Target, the bacterial large ribosomal subunit protein uL24: MSIDLKKGDTIKVMAGKDRSKTGKVVGVDRKSGLLTVEGVNIRTRFERSKRQNQKGQKVQFPAPFNPSKVMLVCPNCGQITRIGHVIASSGKKLRACKKCKSSF

Starting binder, a nanobody: QVQLQESGGGLVQPGGSLRLSCAASGDTSNIFITGWYRQSPGKQRELVATINSDGNTYHVYSVKGRFTISRENAKNAWYLQMNSLKPEDTGVYYCHAVIYGQPFSWGQGTQVTVSS

Structure prediction before any mutation:
């Protein structure tokens, strides 16, 4: 499931504190299997100013998380789907929406 | 938060036409995919058509060639032109939006009834 997700995909969170949120995948760490999604698993950290005489500031960022509870939002039909695969005429393996059957 | 408001439903005879409108208000800056779903009596809500931010459309097979989705990005509005209506098109039509960082958004639904 997580191996098939790519940067730029749109996902929906199916469980947990961010349940029902959607977001764009901004990073996939293949070694850890963790996913970073814009607007999901938002954490706050305090960053000290690098310049003198300026106060530090809060910074919000999407922290990596285990993708076991996300599903793809198909970029063609917008439905929540699991990812299928098809072989194009070129022999290239493409991802496919299991609902509308379009490849992406 | 985004709120969606449908209009344009009603009663028509077979072969007739209706145009549904959806207006979005609130925090509309991150709308990605917009569309229409419908629910016939006793059935699950099903997709009818979508249009993404690039203007690419998808229509389910049962409405292809009869229904046309369109979108006015400047107005945060999208439309479903329904031509050649059939009794099986009867149902509650919901406008729908996929918005980054938020749950899927749904309108309250508008009834479309196609009956002789």
């Amino acid at each position: 499931m997580s191996i098939d997700l790519k940067k730029g995909d749109t996902i929906k969170v199916m469980a947990g504190k961010d349940r029902s949120k959607t977001g764009k995948v901004v990073g996939v760490d293949r070694k850890s299997g963790l996913l970073t999604v814009e607007g999901v698993n938002i954490r706050t950290r305090f960053e000290r100013s690098k310049r003198q005489n300026q106060k530090g500031q809060k910074v919000q960022f999407p922290a990596p998380f285990n993708p076991s509870k996300v599903m793809l939002v198909c970029p063609n039909c917008g439905q929540i789907t699991r990812i299928g695969h098809v072989i194009a005429s070129s022999g290239k393996k493409l991802r496919a929406c299991k609902k509308c059957k379009s490849s992406f | 938060q985004v709120q969606l408001q449908e209009s344009g439903g009603g009663l028509v005879q077979p072969g007739g036409s209706l145009r549904l409108s959806c207006a979005a208000s609130g925090d509309t800056s991150n709308i990605f995919i917009t569309g229409w779903y419908r629910q016939s009596p006793g059935k699950q809500r099903e997709l009818v058509a979508t249009i993404n931010s690039d203007g690419n459309t998808y229509h389910v097979y049962s409405v292809k060639g009869r229904f046309t989705i369109s979108r006015e990005n400047a107005k945060n509005a999208w439309y479903l032109q329904m031509n050649s209506l059939k009794p099986e098109d009867t149902g509650v039509y919901y406008c729908h939006a996929v918005i980054y960082g938020q749950p899927f958004s749904w309108g309250q639904g508008t009834q479309v009834t196609v009956s002789s």

The site had two parts. The binder's CDR3 lay along the target's strands, hydrogen bonding to Thr22 through its backbone, with side chains against Thr10, Lys12, Lys24, Val73 and Ile80. CDR1 and CDR2 covered the target's neighbouring Pro75 to Gly78 stretch, and CDR2 also reached its Cys100.

Residues are numbered sequentially along each chain, not by an antibody scheme. All structures and outcomes here were computed, so they are plausible estimates rather than measurements. Each variant was built on the best design so far, called the reference, and compared with it.

## Variant 1: position 104

The first edit put tyrosine in place of the binder's Phe104, a CDR3 residue that rested against the target's Lys12, Thr22, Val73 and Ile80. The variant was predicted to bind far worse, and no reliable complex emerged. Tyrosine adds only a hydroxyl, which probably lacked room or a partner on this largely nonpolar patch.

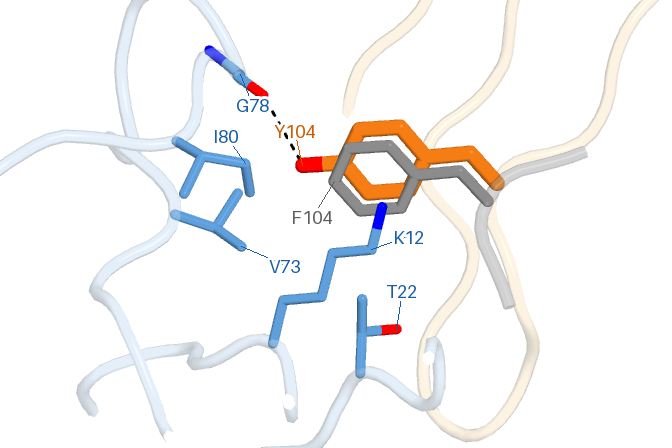
Tyrosine (orange) in place of Phe104 (gray), with the target's Lys12, Thr22, Val73 and Ile80 in blue. Only one of the repeated predictions is pictured each time, with dashes for its possible hydrogen bonds; a bond that most other predictions lack is treated as absent in the text.

## Variant 2: positions 58 and 104

Tyrosine in place of Phe104 was paired with tryptophan in place of Tyr58, whose CDR2 ring lay on the target's Cys77 and Cys100. The pair came out far behind in the prediction, with its placement uncertain. Tyr104 had done as much alone, so little could be learned about tryptophan.

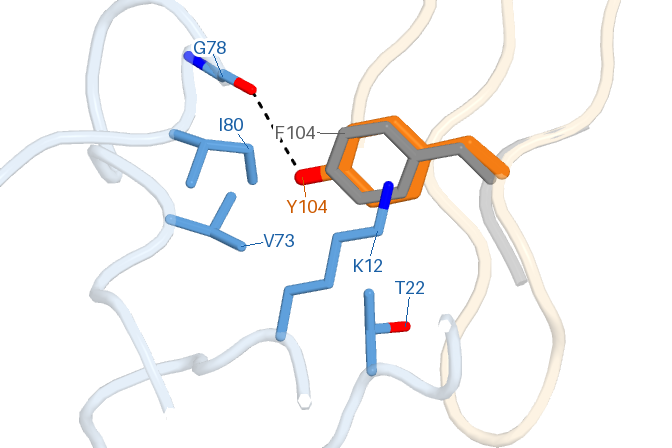
Tyrosine in place of Phe104, near the target's Lys12, Val73 and Ile80.

## Variant 3: positions 50, 100 and 104

This variant had methionine in place of Thr50, threonine in place of Tyr100 and again tyrosine in place of Phe104. Thr50 had touched the target's Cys77 and hydrogen bonded to its Asn76 backbone; Tyr100 had covered its Thr10, Gly23 and Lys24. Predicted binding was far worse, with no dependable arrangement of the chains. Tyr104 could again have been sufficient explanation.

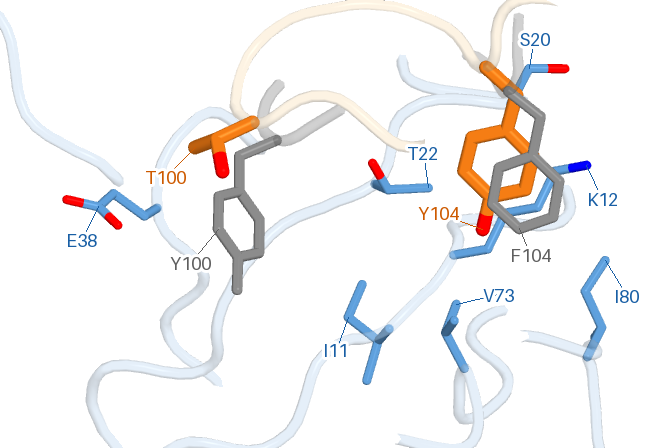
Tyrosine in place of Phe104 and threonine in place of Tyr100, overlaid on the reference pose near the target's Lys12, Thr22 and Val73.

## Variant 4: position 100

Arginine went in place of the binder's Tyr100, the ring over the target's Thr10, Gly23 and Lys24. This variant was predicted to bind better and became the reference. Arg100 hydrogen bonded to Thr10. Elsewhere, the binder's Phe32 gained contact with the target's Val73 and Pro75, and its Gly101 added a hydrogen bond to Thr22. A long, flexible side chain with a polar tip may have let both loops settle closer.

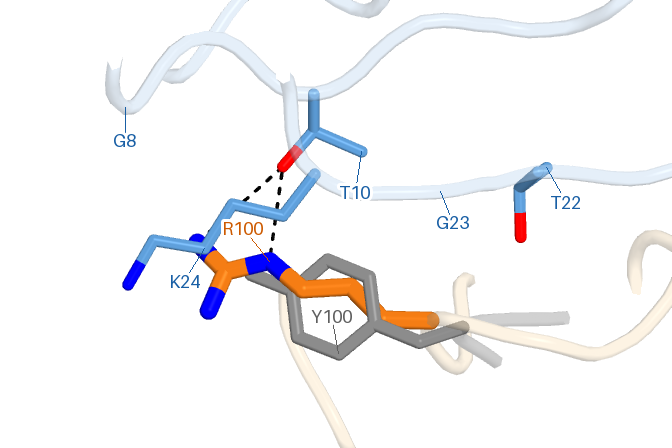
Arginine in place of Tyr100, beside the target's Thr10, Gly23 and Lys24.

## Variant 5: positions 32 and 99

Next came tyrosine in place of Phe32 and alanine in place of Ile99. Phe32, in CDR1, had lain against the target's Thr10, Val73 and Pro75, while Ile99 bonded to Thr22 through its backbone. The variant came out ahead in the prediction, and both edits were carried forward. The new residues made the same contacts as the old, leaving the gain unexplained and neither edit singled out.

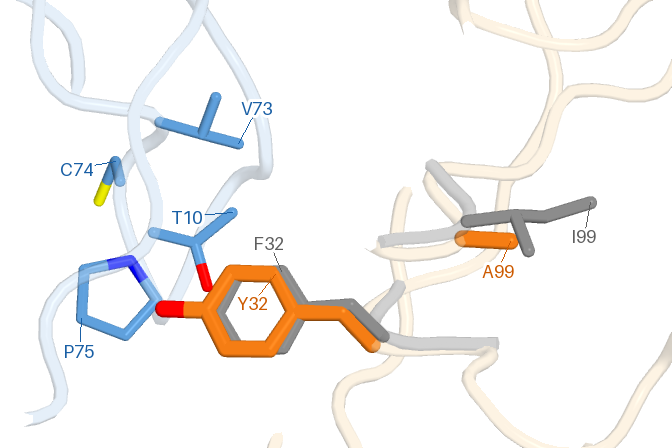
Tyrosine in place of Phe32 and alanine in place of Ile99, with the target's Thr10, Val73 and Pro75.

## Variant 6: positions 58 and 100

The edits were asparagine in place of Tyr58 and tyrosine in place of Arg100. Tyr58 had covered the target's Cys77 and Cys100; Arg100 had bonded to Thr10 and now also touched Lys24. The variant was predicted to bind far worse and found no convincing pose. Because the starting binder had accommodated Tyr100, losing the ring at 58 was the likelier cause, though it was never tested alone.

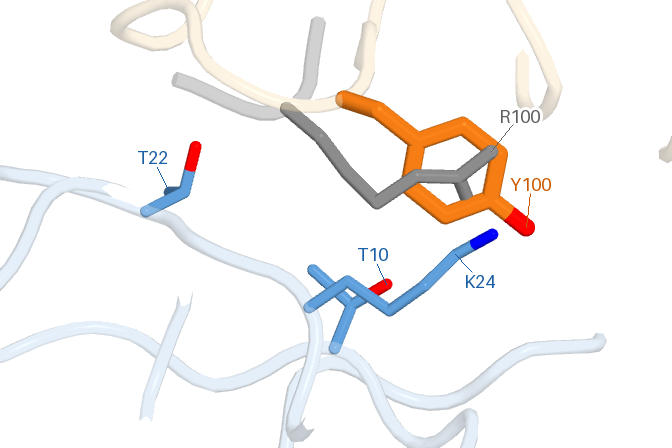
Tyrosine in place of Arg100, near the target's Thr10, Thr22 and Lys24.

## Variant 7: position 56

Glycine was put in place of Asn56, a CDR2 residue with no consistent contact with the target. In the prediction it came out far behind, without a trustworthy complex. Contacts did not account for this; glycine's flexibility may have unsettled the loop.

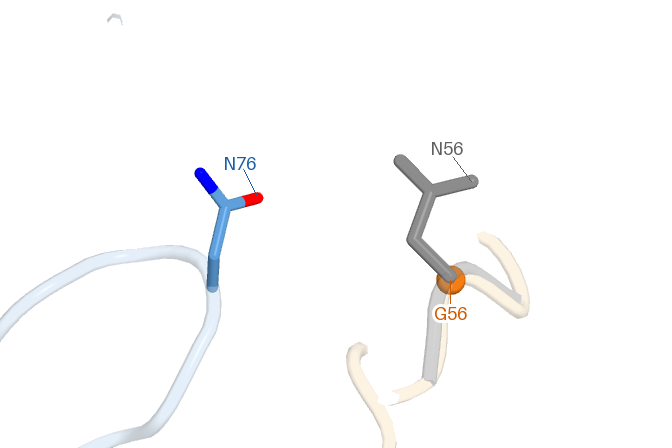
Glycine in place of Asn56, overlaid on the reference pose near the target's Asn76.

## Variant 8: positions 50 and 98

This variant combined methionine in place of Thr50 with isoleucine in place of Val98. In the reference, Thr50 hydrogen bonded to the target's backbone at Asn76 and Cys77, and Val98 touched Val73. The combination was predicted to bind far worse. Met50 still met Cys77 but made neither hydrogen bond, while Ile98 reached Val73 and Gly78. Losing threonine's hydroxyl plausibly mattered, although extra bulk at 98 could have contributed.

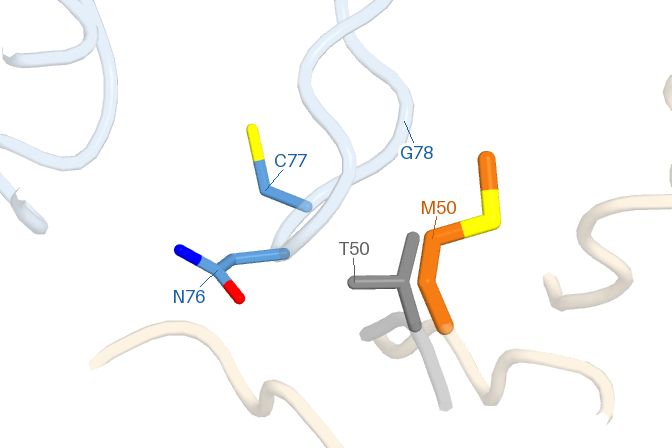
Methionine in place of Thr50, beside the target's Asn76, Cys77 and Gly78.

## Variant 9: position 100

Leucine in place of Arg100 changed the side chain that bonded to the target's Thr10 and leaned on Lys24. It came out behind in the prediction. Leu100 touched only Thr10, with no hydrogen bond, and the binder's Tyr32 lost contact with Val73. Leucine probably lacked the reach and polar tip suited to this surface.

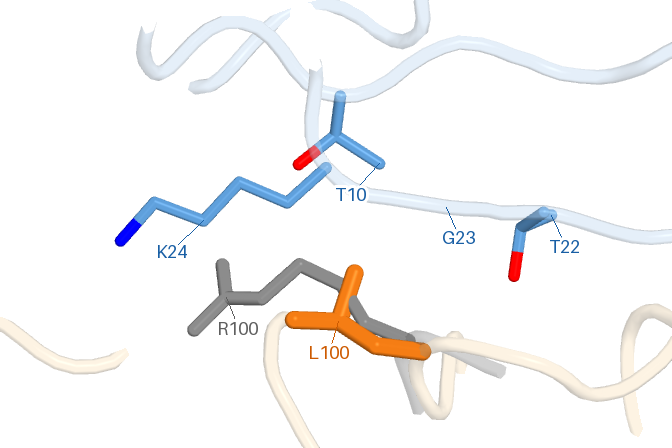
Leucine in place of Arg100, with the target's Thr10, Gly23 and Lys24.

## Variant 10: position 104

Here arginine stood in place of Phe104, the ring against the target's Lys12, Thr22, Val73 and Ile80. Binding was predicted to be far worse, and the binder could not be placed with confidence. A positive charge presumably suited neither the nonpolar valine and isoleucine nor the like-charged lysine.

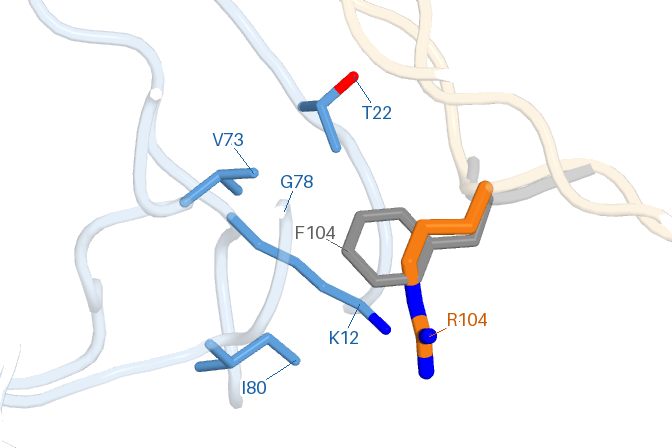
Arginine in place of Phe104, overlaid on the reference pose near the target's Lys12, Val73 and Ile80.

## Variant 11: positions 32, 98 and 104

The binder received histidine in place of Tyr32, isoleucine in place of Val98 and methionine in place of Phe104. All the old residues had touched the target's Val73. Together the edits came out far behind in the prediction. His32 kept only Thr10, Ile98 shifted to Thr22, and Met104 kept Lys12 and Ile80. The binder's Asn52 also lost a hydrogen bond to the Pro75 backbone. Uncovering Val73 was a likely cost, though no single edit could be blamed.

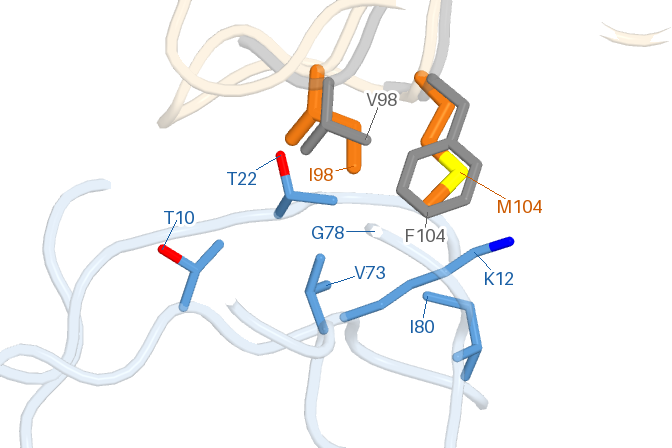
Methionine in place of Phe104 and isoleucine in place of Val98, around the target's Thr22, Val73 and Ile80.

## Variant 12: positions 32, 33 and 100

This set comprised serine in place of Tyr32, histidine in place of Ile33 and threonine in place of Arg100. Tyr32 had contacted the target's Thr10, Val73 and Pro75; Ile33, its Pro75 and Gly78; and Arg100, its Thr10 and Lys24. The variant was predicted to bind far worse. Ser32 made no lasting contact, and Thr100 touched only Gly23. His33 kept Gly78 and bonded to the Pro75 backbone, but the binder's Asn52 lost its bond there and its Val98 moved from Val73 to Thr22. The shorter side chains probably left too much surface uncovered.

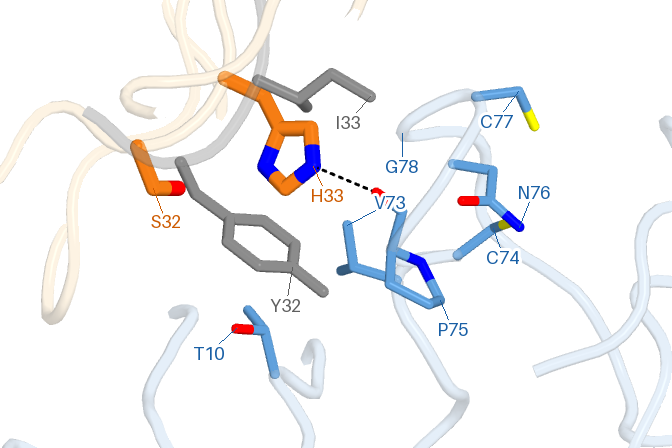
Histidine in place of Ile33 and serine in place of Tyr32, near the target's Val73, Pro75 and Gly78.

## Variant 13: positions 32 and 104

Asparagine in place of Tyr32 and leucine in place of Phe104 exchanged two rings that shared the target's Val73. The prediction put this variant far behind and gave no reliable pose. Smaller side chains may have been unable to match the rings' broad packing, although their effects were not separated.

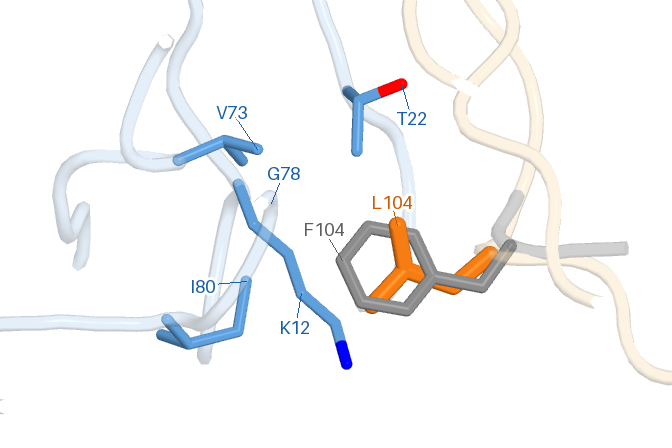
Leucine in place of Phe104, with the target's Lys12, Val73 and Ile80.

## Variant 14: position 50

The sole edit was leucine in place of Thr50, the hydrogen bond partner of the target's Asn76 and Cys77 backbone. It was predicted to bind far worse, with no settled complex. Like methionine, leucine is larger than threonine and has no hydroxyl, suggesting that this spot needed a small polar residue.

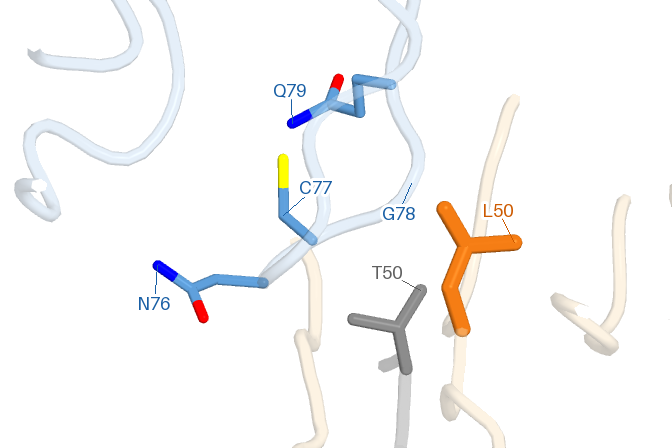
Leucine in place of Thr50, beside the target's Asn76, Cys77 and Gly78.

## Variant 15: positions 98, 100 and 101

CDR3 took leucine in place of Val98, aspartate in place of Arg100 and lysine in place of Gly101. Val98 had touched the target's Val73, Arg100 its Thr10 and Lys24, and Gly101 had bonded to Thr22 through the backbone. The variant came out far behind in the prediction, its pose uncertain. Crowding at 98 or a short acidic residue at 100 might have been responsible, but no edit was isolated.

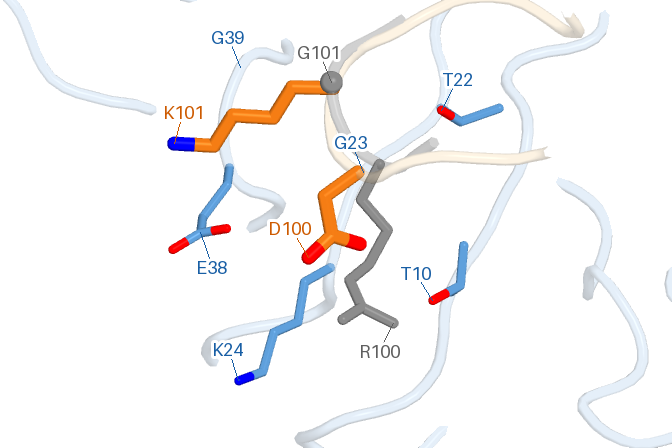
Aspartate in place of Arg100 and lysine in place of Gly101, overlaid on the reference pose near the target's Thr10, Lys24 and Glu38.

## Variant 16: positions 98, 100 and 101

The same positions, starting from the same contacts, took glycine in place of Val98, tyrosine in place of Arg100 and arginine in place of Gly101. This variant was predicted to bind better and became the reference. Gly98 had no stable contact, and Tyr100 covered the target's Thr10, Gly23 and Lys24. Arg101 kept the backbone pairing with Thr22 and formed a salt bridge with the target's Glu38. The binder's Tyr32 left Pro75 and now packed against and hydrogen bonded to Thr22, perhaps using room vacated by valine. These new polar contacts plausibly helped, but the gain belonged to the edits as a group.

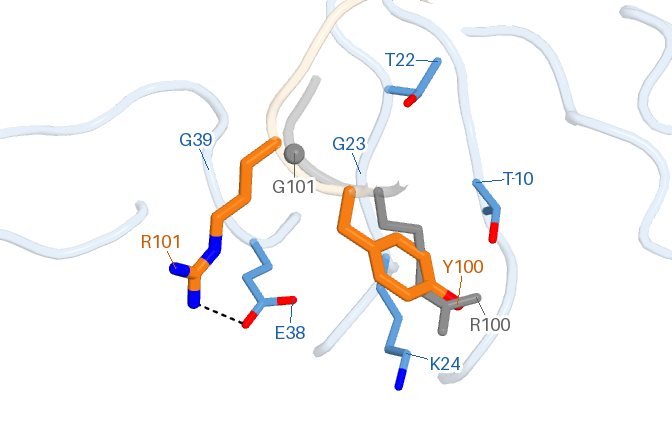
Tyrosine in place of Arg100 and arginine in place of Gly101, with the target's Thr10, Thr22, Lys24 and Glu38.

## What the predictions favored

Variant 16 was the best design overall: QVQLQESGGGLVQPGGSLRLSCAASGDTSNIYITGWYRQSPGKQRELVATINSDGNTYHVYSVKGRFTISRENAKNAWYLQMNSLKPEDTGVYYCHAGAYRQPFSWGQGTQVTVSS

It differed from the start by Tyr32, Gly98, Ala99 and Arg101, and was predicted to bind far better, with a confidently modelled interface.

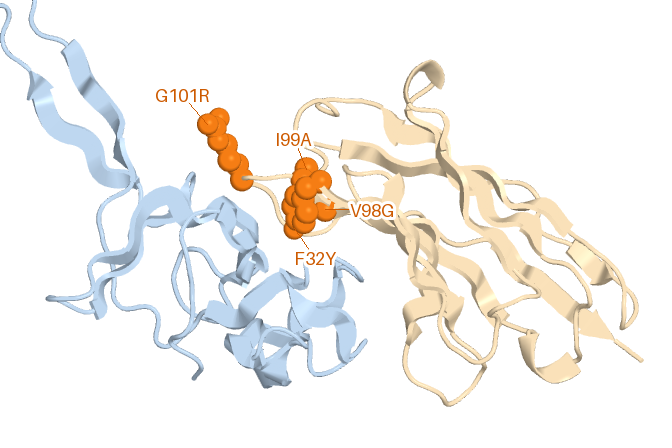
The whole final complex, with the target pale blue, the binder pale orange and the side chains changed from the start as orange spheres.

The predictions favored a CDR3 backbone bonded to the target's Thr22 at binder positions 99, 101 and 102, with phenylalanine at 104 and tyrosine at 32 covering the target's Val73. Position 100 suited arginine or tyrosine, both long enough to span Thr10 and Lys24. Arginine at 101 paired with the target's Glu38, alongside small residues at 98 and 99, though none of these was tested alone. At the target's cysteine-bearing loops, the favored binder kept the small hydroxyl-bearing Thr50, Asn52 bonded to the backbone, and the Tyr58 ring.

The predictions argued against a hydroxyl or positive charge at binder position 104, larger nonpolar residues at 50, leucine at 100 and glycine at 56. On weaker evidence, from combined edits, they also disfavored smaller side chains at 32, 58 and 104, and bulkier ones at 98.